# Shaping an antibody Fv against a Rhizobiaceae cupin

The target is a cupin from Rhizobiaceae: MASESQSIVLGPDGGRRYDMGAIQAVFKADGPETQGRFSISEWWVEARHEGPGAHKHDDNDEIFYVIEGAASILVGDAWHQMAKGSICVIPRGTMHDFRNASTSRMGLLNVFVGGPFEEMMPAIVDWYCDNPAKRLD

The starting design is an antibody Fv: VH: EVQLQQSGAELVRAGSSVKMSCKASGYTFTDYNMNWVKQRPGQGLEWIGYIKPENGKTKYNEKFKGKTTLTVDKSSSTAYMQLRSLTSEDSAVYFCARLENEGPYRRLDYWGQGTTLTVSS VL: DIQMTQTTSSLSASLGDRVTISCRASQDVYRLLNWYQQKPDGTVSLLIYYASDLASGVPSRFSGSGSGTDYSLTISNLEQEDIATYFCQQYYIRPSTFGGGTKLEIK

Co-folded model of the target and the binder:
Amino acid sequence: MASESQSIVLGPDGGRRYDMGAIQAVFKADGPETQGRFSISEWWVEARHEGPGAHKHDDNDEIFYVIEGAASILVGDAWHQMAKGSICVIPRGTMHDFRNASTSRMGLLNVFVGGPFEEMMPAIVDWYCDNPAKRLD
Amino acid sequence: EVQLQQSGAELVRAGSSVKMSCKASGYTFTDYNMNWVKQRPGQGLEWIGYIKPENGKTKYNEKFKGKTTLTVDKSSSTAYMQLRSLTSEDSAVYFCARLENEGPYRRLDYWGQGTTLTVSS
Amino acid sequence: DIQMTQTTSSLSASLGDRVTISCRASQDVYRLLNWYQQKPDGTVSLLIYYASDLASGVPSRFSGSGSGTDYSLTISNLEQEDIATYFCQQYYIRPSTFGGGTKLEIK
Repeated sequence: MASESQSIVLGPDGGRRYDMGAIQAVFKADGPETQGRFSISEWWVEARHEGPGAHKHDDNDEIFYVIEGAASILVGDAWHQMAKGSICVIPRGTMHDFRNASTSRMGLLNVFVGGPFEEMMPAIVDWYCDNPAKRLD
Repeated sequence: EVQLQQSGAELVRAGSSVKMSCKASGYTFTDYNMNWVKQRPGQGLEWIGYIKPENGKTKYNEKFKGKTTLTVDKSSSTAYMQLRSLTSEDSAVYFCARLENEGPYRRLDYWGQGTTLTVSS
Repeated sequence: DIQMTQTTSSLSASLGDRVTISCRASQDVYRLLNWYQQKPDGTVSLLIYYASDLASGVPSRFSGSGSGTDYSLTISNLEQEDIATYFCQQYYIRPSTFGGGTKLEIK
């Protein structure tokens, strides 16, 4: 059937969008489309805003690549300043976070390797309704 | 240790209002949303809604909009629920419960002992 | 709204038995499903969250499983203190909803 080994080709406006206020996510590939191997998303954070807060995933590795602006990314105990074009690889079980300490919009490409993280997005959007991203000041 | 101490049982006439309380201790009150749950005999549990103590913002189950008002007093670490225009359908045990607020893994990790409301005609 | 169904409203078992309580959601809740215990005195406590994770202080004889729309709570080696009503709850999206409950009695 058509679900196996399908190519994914999207323009810049393609994907499933999730609005969390100062944070927006666009999922370009979901787990079911990759036979459960990974999901691909963009994460956009408005100037001077915190991200999701320090957390870890036991079932996913994560890859972050800076596609716009500059990011601050927590890996383990240390914050790293990452210019456009920078990458980090976060093994499962490692504490991480991201934030935008700059005066312009930040964009990250993210790859979740492992379980289908995108299934959590409706619950995450619902959570941000009560817990707006905090400003950095 | 986390504790949620609710006010005592209420016997009230139909058509009136009642306000019950839930006093929290053992944690930072403003860090967790306070949820309220209704239990009628034989009907199980119904989620009423919650209040965010930091700023007083609320979310209600649509079934309870217009019936219920949730408030907090941060200085006393106390949440309140007011029910108005009481009918026999409002007779129930009402629980407050703390929402564990760690991302999407939402759960009610500590519950008060419940307040029994009896509405007489 | 997501409807949660526990088709068994009452269950009898003997001490030491293995008991399984079922819960079905009207749509996928992506393992964002919790289990609560209500003792006969009315006391409610959290047992399981995220379908299978034990809450702090809960005995290991309790376990949860399931995915999609079908979930279960298992109690192994049933003890007298396990006399209670058990409720499932989804908190995937608002409004959060509960199953009708399963009352467990010991023969």

The site considered here includes a helical stretch of the target, where nonpolar M120, P122, A123 and I124 and aromatic W127 and Y128 lie among acidic E119, D126 and D130. Target loops add N131, P52 and the segment from A54 to D59.

Antibody residues are marked heavy or light and numbered sequentially along each chain, not by an antibody numbering scheme. All structures and effects on binding are computed rather than measured. Each round mutates the working design, the best so far, and is compared with it. The starting Fv has no reliably predicted position on the target.

## The loops of the combining site

Round 1 tries heavy R106S + light Y92R + light I93Y, and computed binding goes down. The mutations remove a positive charge from CDR-H3 and add one to CDR-L3, where a tyrosine also moves along by one position. Neither version docks convincingly, so no contacts can explain the result. The starting sequence remains the working design.

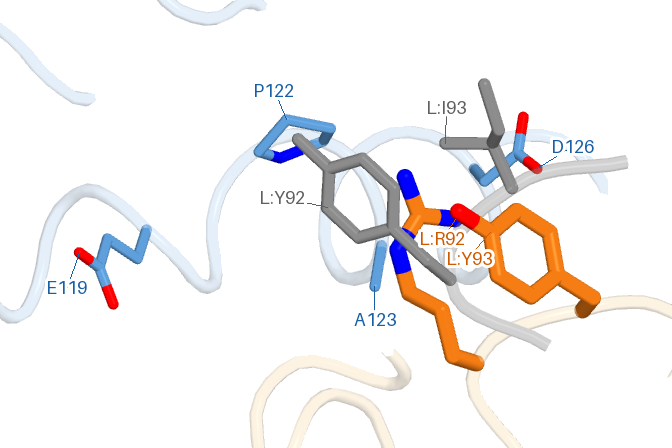
Light Y92R and light I93Y are shown with old side chains in gray, new ones in orange, and target E119, P122, A123 and D126 in blue. Dashes in these pictures mark polar contacts in a single prediction; a bond that most other predictions lack is treated as absent in the text.

In round 2, heavy Y50S + heavy Y105N + light L32A reduces predicted binding. Each mutation shrinks a side chain, in CDR-H2, CDR-H3 and CDR-L1 respectively. This may remove useful packing surface, but the placement of the Fv is still too uncertain to tell, and the set is dropped.

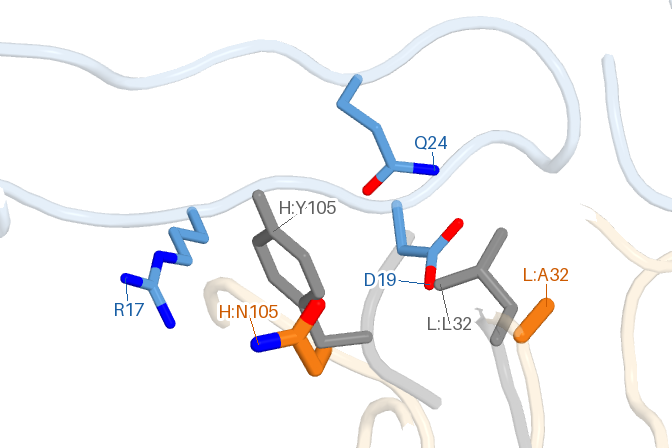
Heavy Y105N and light L32A appear with target R17, D19 and Q24, with the old binder laid onto the new pose.

## Heavy CDR-H3 and CDR-H2

Round 3 introduces heavy G103I, and computed binding rises sharply. The complex now has a well-defined arrangement, in which this CDR-H3 isoleucine rests against target P52, I124, W127 and Y128. Glycine has no side chain to offer these residues, whereas a branched hydrocarbon can shield their nonpolar surfaces from water. Isoleucine also restricts the backbone, which may help to order the loop. The mutation enters the working design.

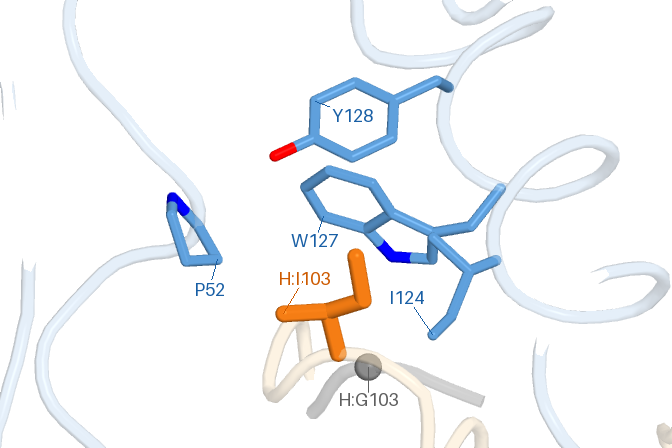
Heavy G103I is shown with target P52, I124, W127 and Y128.

Heavy Y50F, in round 4, leaves predicted binding essentially unchanged. The CDR-H2 tyrosine lies against target D130 and hydrogen-bonds to it. Phenylalanine keeps the packing but lacks the hydroxyl needed for the bond. That bond therefore seems to add little, perhaps because water is an equally good partner for the aspartate. The working design keeps tyrosine.

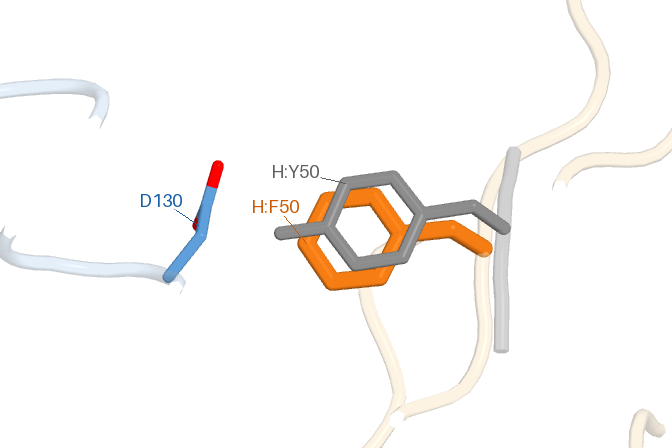
Heavy Y50F is shown beside target D130.

Round 5 combines heavy Y50E + heavy I103L + light Y30L and is predicted to destabilize the complex severely. The Fv no longer has a dependable placement. Glutamate at heavy 50 would bring a negative charge toward target D130, leucine at heavy 103 would present a different shape to the nonpolar patch, and light Y30L removes a ring that lies against target E119. Any of these could contribute, so the round does not show that leucine alone is unsuitable at heavy 103. None is kept.

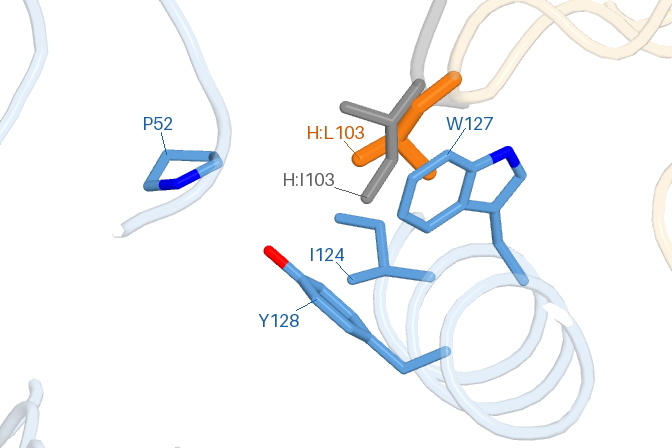
Heavy I103L is drawn among target P52, I124, W127 and Y128.

## Light CDR-L3 and the target helix

With light Y92W in round 6, computed binding falls steeply. The tyrosine fits against target P122 and A123, while the tryptophan variant cannot be positioned with confidence. A plausible inference is that the larger, fused ring fits this part of the helix poorly, although the loss of the hydroxyl may also matter. Tyrosine stays.

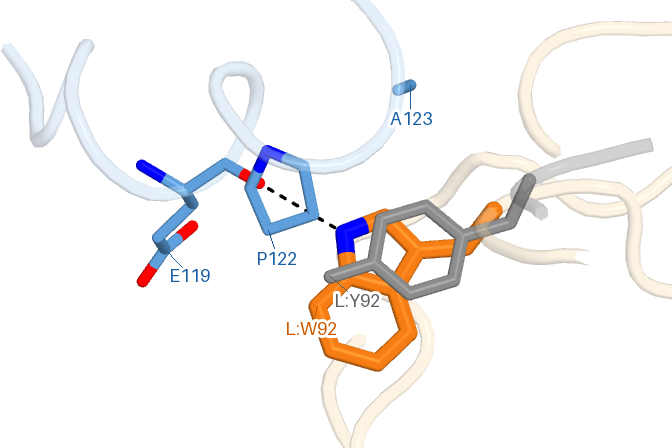
Light Y92W is shown with target E119, P122 and A123.

Round 7 makes the mutation light R94K, and predicted binding improves. Like arginine, lysine forms salt bridges with target D126 and D130, and it preserves the backbone-mediated hydrogen bonds with D126. Its packing extends from target D126 to D130 as well. Nearby, light I93 settles against target D126, while light Y50 eases away from target M120. The slimmer cation may fit this acidic pair more closely, and it is carried forward.

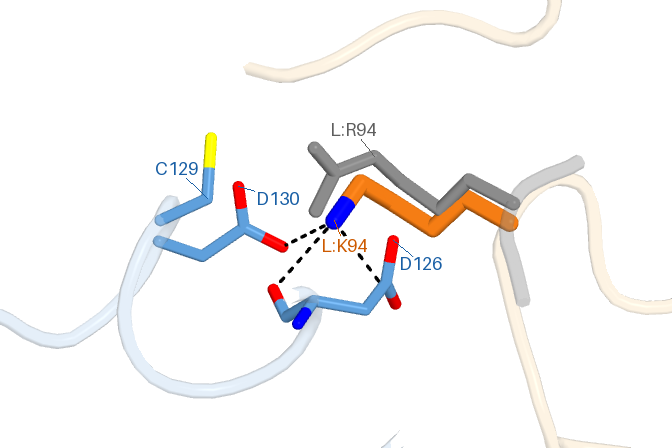
Light R94K is shown with target D126, C129 and D130.

## The surfaces around target W127 and M120

In round 8, heavy Y50L + heavy N101R + light Y50N greatly reduces predicted binding. Heavy N101 lies against target W127 and hydrogen-bonds to both W127 and N131. Arginine gives up these contacts and puts a positive charge near target K134, a likely source of repulsion.

The other mutations may share the cost. Heavy L50 still touches target D130 but loses the hydrogen bond, and light N50 loses the tyrosine's faint contact with target M120. Light I93 packing and a light K94 backbone hydrogen bond, both at target D126, also disappear. The set is discarded.

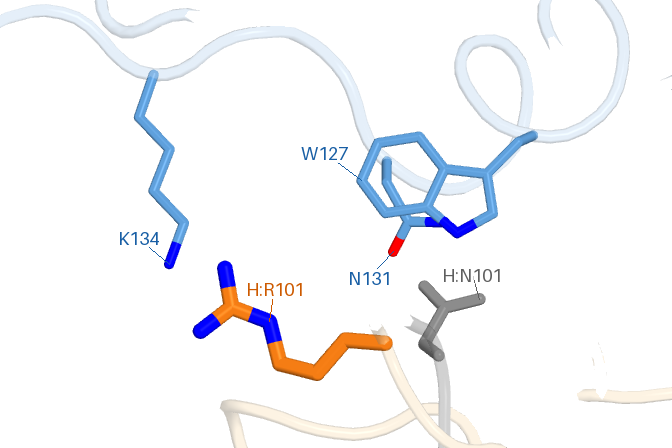
Heavy N101R is drawn with target W127, N131 and K134.

Round 9 tests heavy Y50F + light L32Y + light Y92N, and computed binding goes down. Light Y32 reaches target A123 as well as M120, and heavy P104 shifts from target M120 to A123 and I124. Light N92, however, only grazes target A123 and D126, where tyrosine packed against P122 and A123. Since heavy Y50F was neutral by itself earlier, the missing ring at light 92 is a reasonable suspect, though its effect is not isolated. The working design stays as it is.

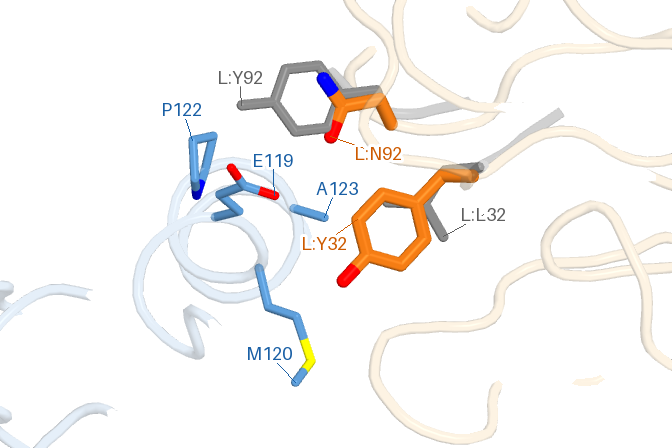
Light Y92N and light L32Y appear with target E119, M120, P122 and A123.

Heavy N101D + heavy P104L + light L32F, in round 10, is predicted to stabilize the complex. Heavy D101 keeps hydrogen bonds to target W127 and N131, although the packing and backbone bond to W127 are lost. Heavy L104 meets target H55, whereas proline met M120. The ring of light F32 covers target M120, as leucine did, and extends to A123.

Other residues also engage the target loop. Heavy Y105 leans on target H55 and hydrogen-bonds to the backbone of K56, and light R31 forms a salt bridge with target D58. This broader footprint apparently outweighs the loss of light I93 packing and the backbone-mediated bonds of light K94 at target D126. All three mutations join the working design, and none can be credited separately.

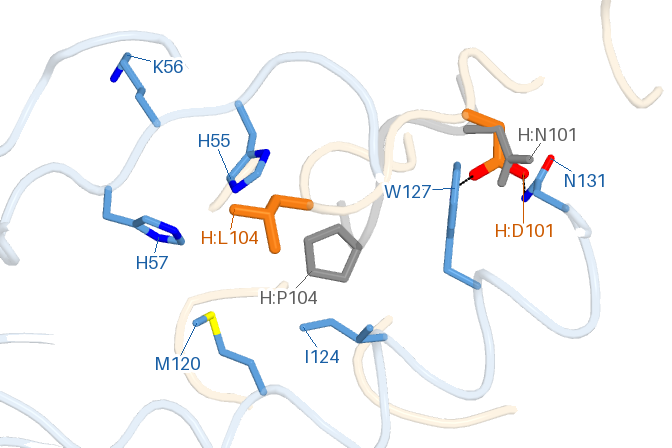
Heavy N101D and heavy P104L are shown with target H55, K56, H57, M120, I124, W127 and N131.

## Charged contacts and the interface rim

Round 11 makes the single change heavy R106K, and predicted binding is reduced. Both side chains form salt bridges with target D126 and D130 and lie against W127, so their own contacts do not explain the difference. Heavy D101 regains a backbone hydrogen bond to target W127 but also comes near the like charge of target D130. Arginine's flat, broad charged group may suit this spot better, and it is retained. The same exchange was favored at light 94, so the choice between these cations depends on position.

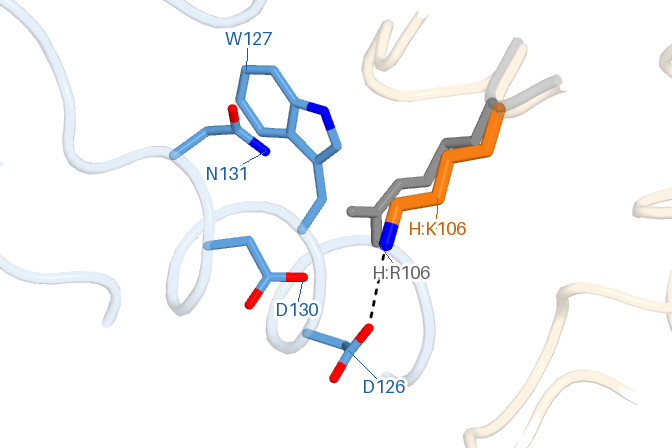
Heavy R106K is shown with target D126, W127, D130 and N131.

In round 12, heavy E100Y + heavy R106K + light I93V lowers computed binding. Neither residue at heavy 100 makes a lasting target contact, and both residues at light 93 merely brush target P122. Heavy K106 keeps its contacts with target D126 and W127 but lacks the salt bridge to D130, and light R31 loses its bridge to target D58. Given round 11, the lysine probably accounts for at least part of the decline. These mutations are set aside.

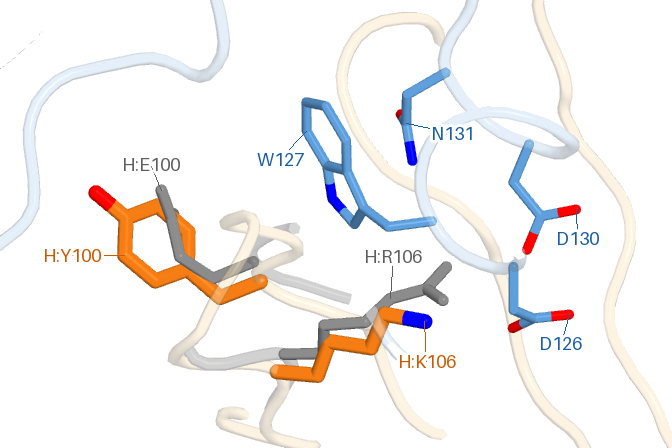
Heavy R106K and heavy E100Y appear with target D126, W127, D130 and N131.

Light I93V alone, in round 13, makes no appreciable difference to predicted binding. Valine, like isoleucine, only skims target P122, so there is little packing to lose by removing a carbon. This suggests that it contributes little to the decline in round 12. Isoleucine remains.

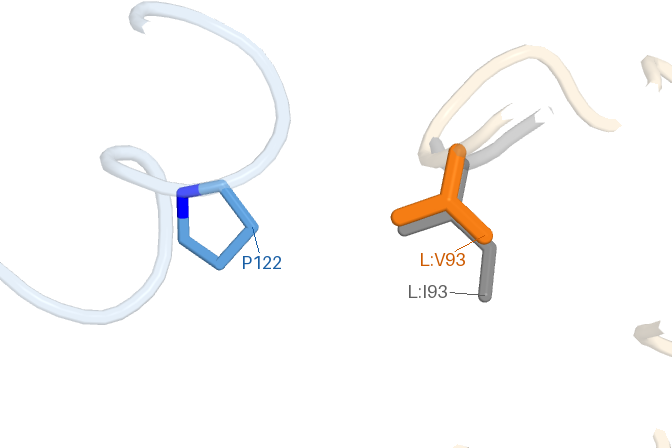
Light I93V is shown beside target P122.

Round 14 brings heavy E102Q + light D53S + light Y92E, and the complex is predicted to be less stable. Light Y92 packs against target P122 and A123 and, in this working design, hydrogen-bonds to the backbone of E119. Glutamate makes only glancing contact with those residues. Light S53 escapes the like charge of target D58 but gives up a salt bridge to K56. Heavy 102 remains at the fringe of target W127, while heavy I103 loses contact with target Y128. The light-chain losses offer a likely explanation, though they cannot be separated, and the set is dropped.

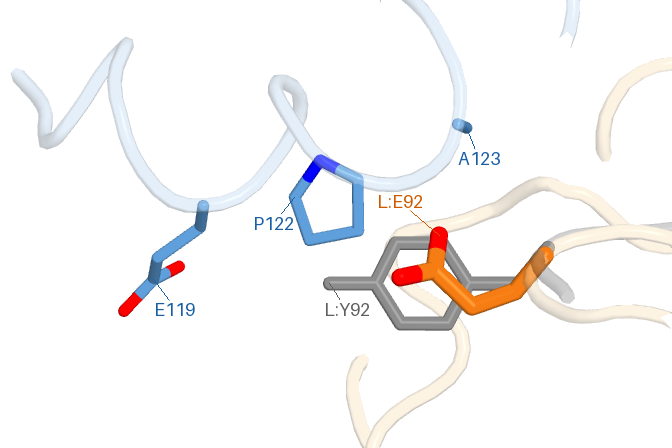
Light Y92E is drawn with target E119, P122 and A123.

With heavy D101Q in round 15, computed binding goes down. Aspartate hydrogen-bonds to target W127 and N131. The longer glutamine keeps the bond to N131 but simply rests against W127, and heavy Y50 loses its packing against target D130. A short polar side chain seems better placed to bond to both partners, which agrees with the contacts of asparagine and arginine at heavy 101. Aspartate is kept.

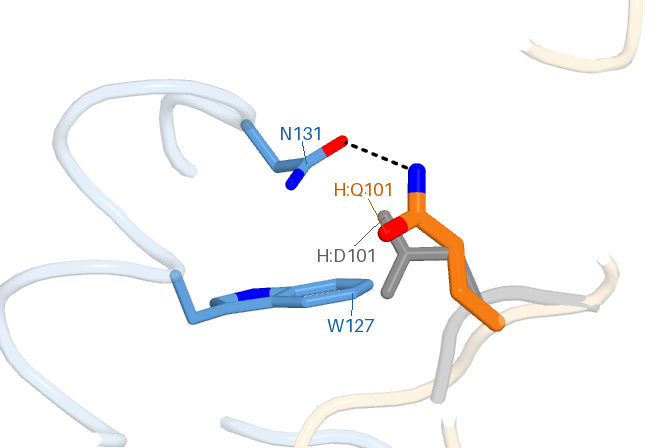
Heavy D101Q is shown with target W127 and N131.

## The interface as a whole

The best design carries heavy N101D + heavy G103I + heavy P104L + light L32F + light R94K. Its interface is modelled with confidence, and its predicted binding is greatly improved over the start.

Its sequence is: VH: EVQLQQSGAELVRAGSSVKMSCKASGYTFTDYNMNWVKQRPGQGLEWIGYIKPENGKTKYNEKFKGKTTLTVDKSSSTAYMQLRSLTSEDSAVYFCARLEDEILYRRLDYWGQGTTLTVSS VL: DIQMTQTTSSLSASLGDRVTISCRASQDVYRFLNWYQQKPDGTVSLLIYYASDLASGVPSRFSGSGSGTDYSLTISNLEQEDIATYFCQQYYIKPSTFGGGTKLEIK

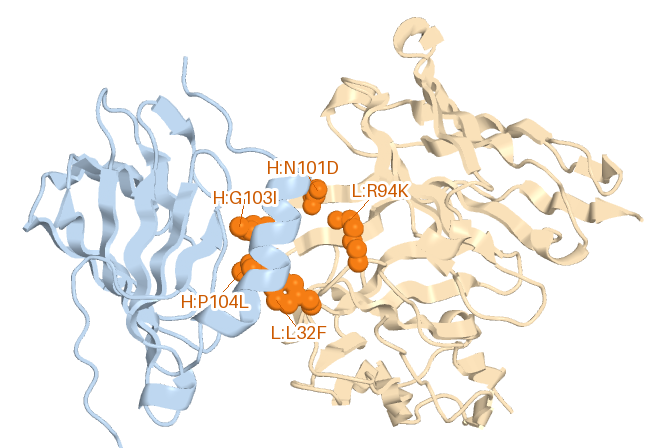
The whole final complex is shown with the target in pale blue, the binder in pale orange and the side chains that differ from the start as orange spheres.

The predictions favor a hydrophobic anchor surrounded by well-placed polar groups. The clearest gain comes from isoleucine at heavy 103, which finally sits against target P52, H55, I124, W127 and Y128. Target D126 and D130 call for positive partners, preferably arginine at heavy 106 and lysine at light 94. Heavy 101 suits a short hydrogen-bonding residue facing target W127 and N131, and light 92 suits tyrosine against target P122 and A123.

Phenylalanine at light 32 and leucine at heavy 104 are supported only in combination with heavy D101, in a design where heavy Y105 and light R31 also reach the target loop. The hydroxyl of heavy Y50 and the extra carbon of light I93 appear dispensable. The predictions argue directly against tryptophan at light 92, lysine at heavy 106 and glutamine at heavy 101. Less directly, the combined mutations caution against smaller polar residues at light 92, an acid facing target D130 and a positive charge near target K134.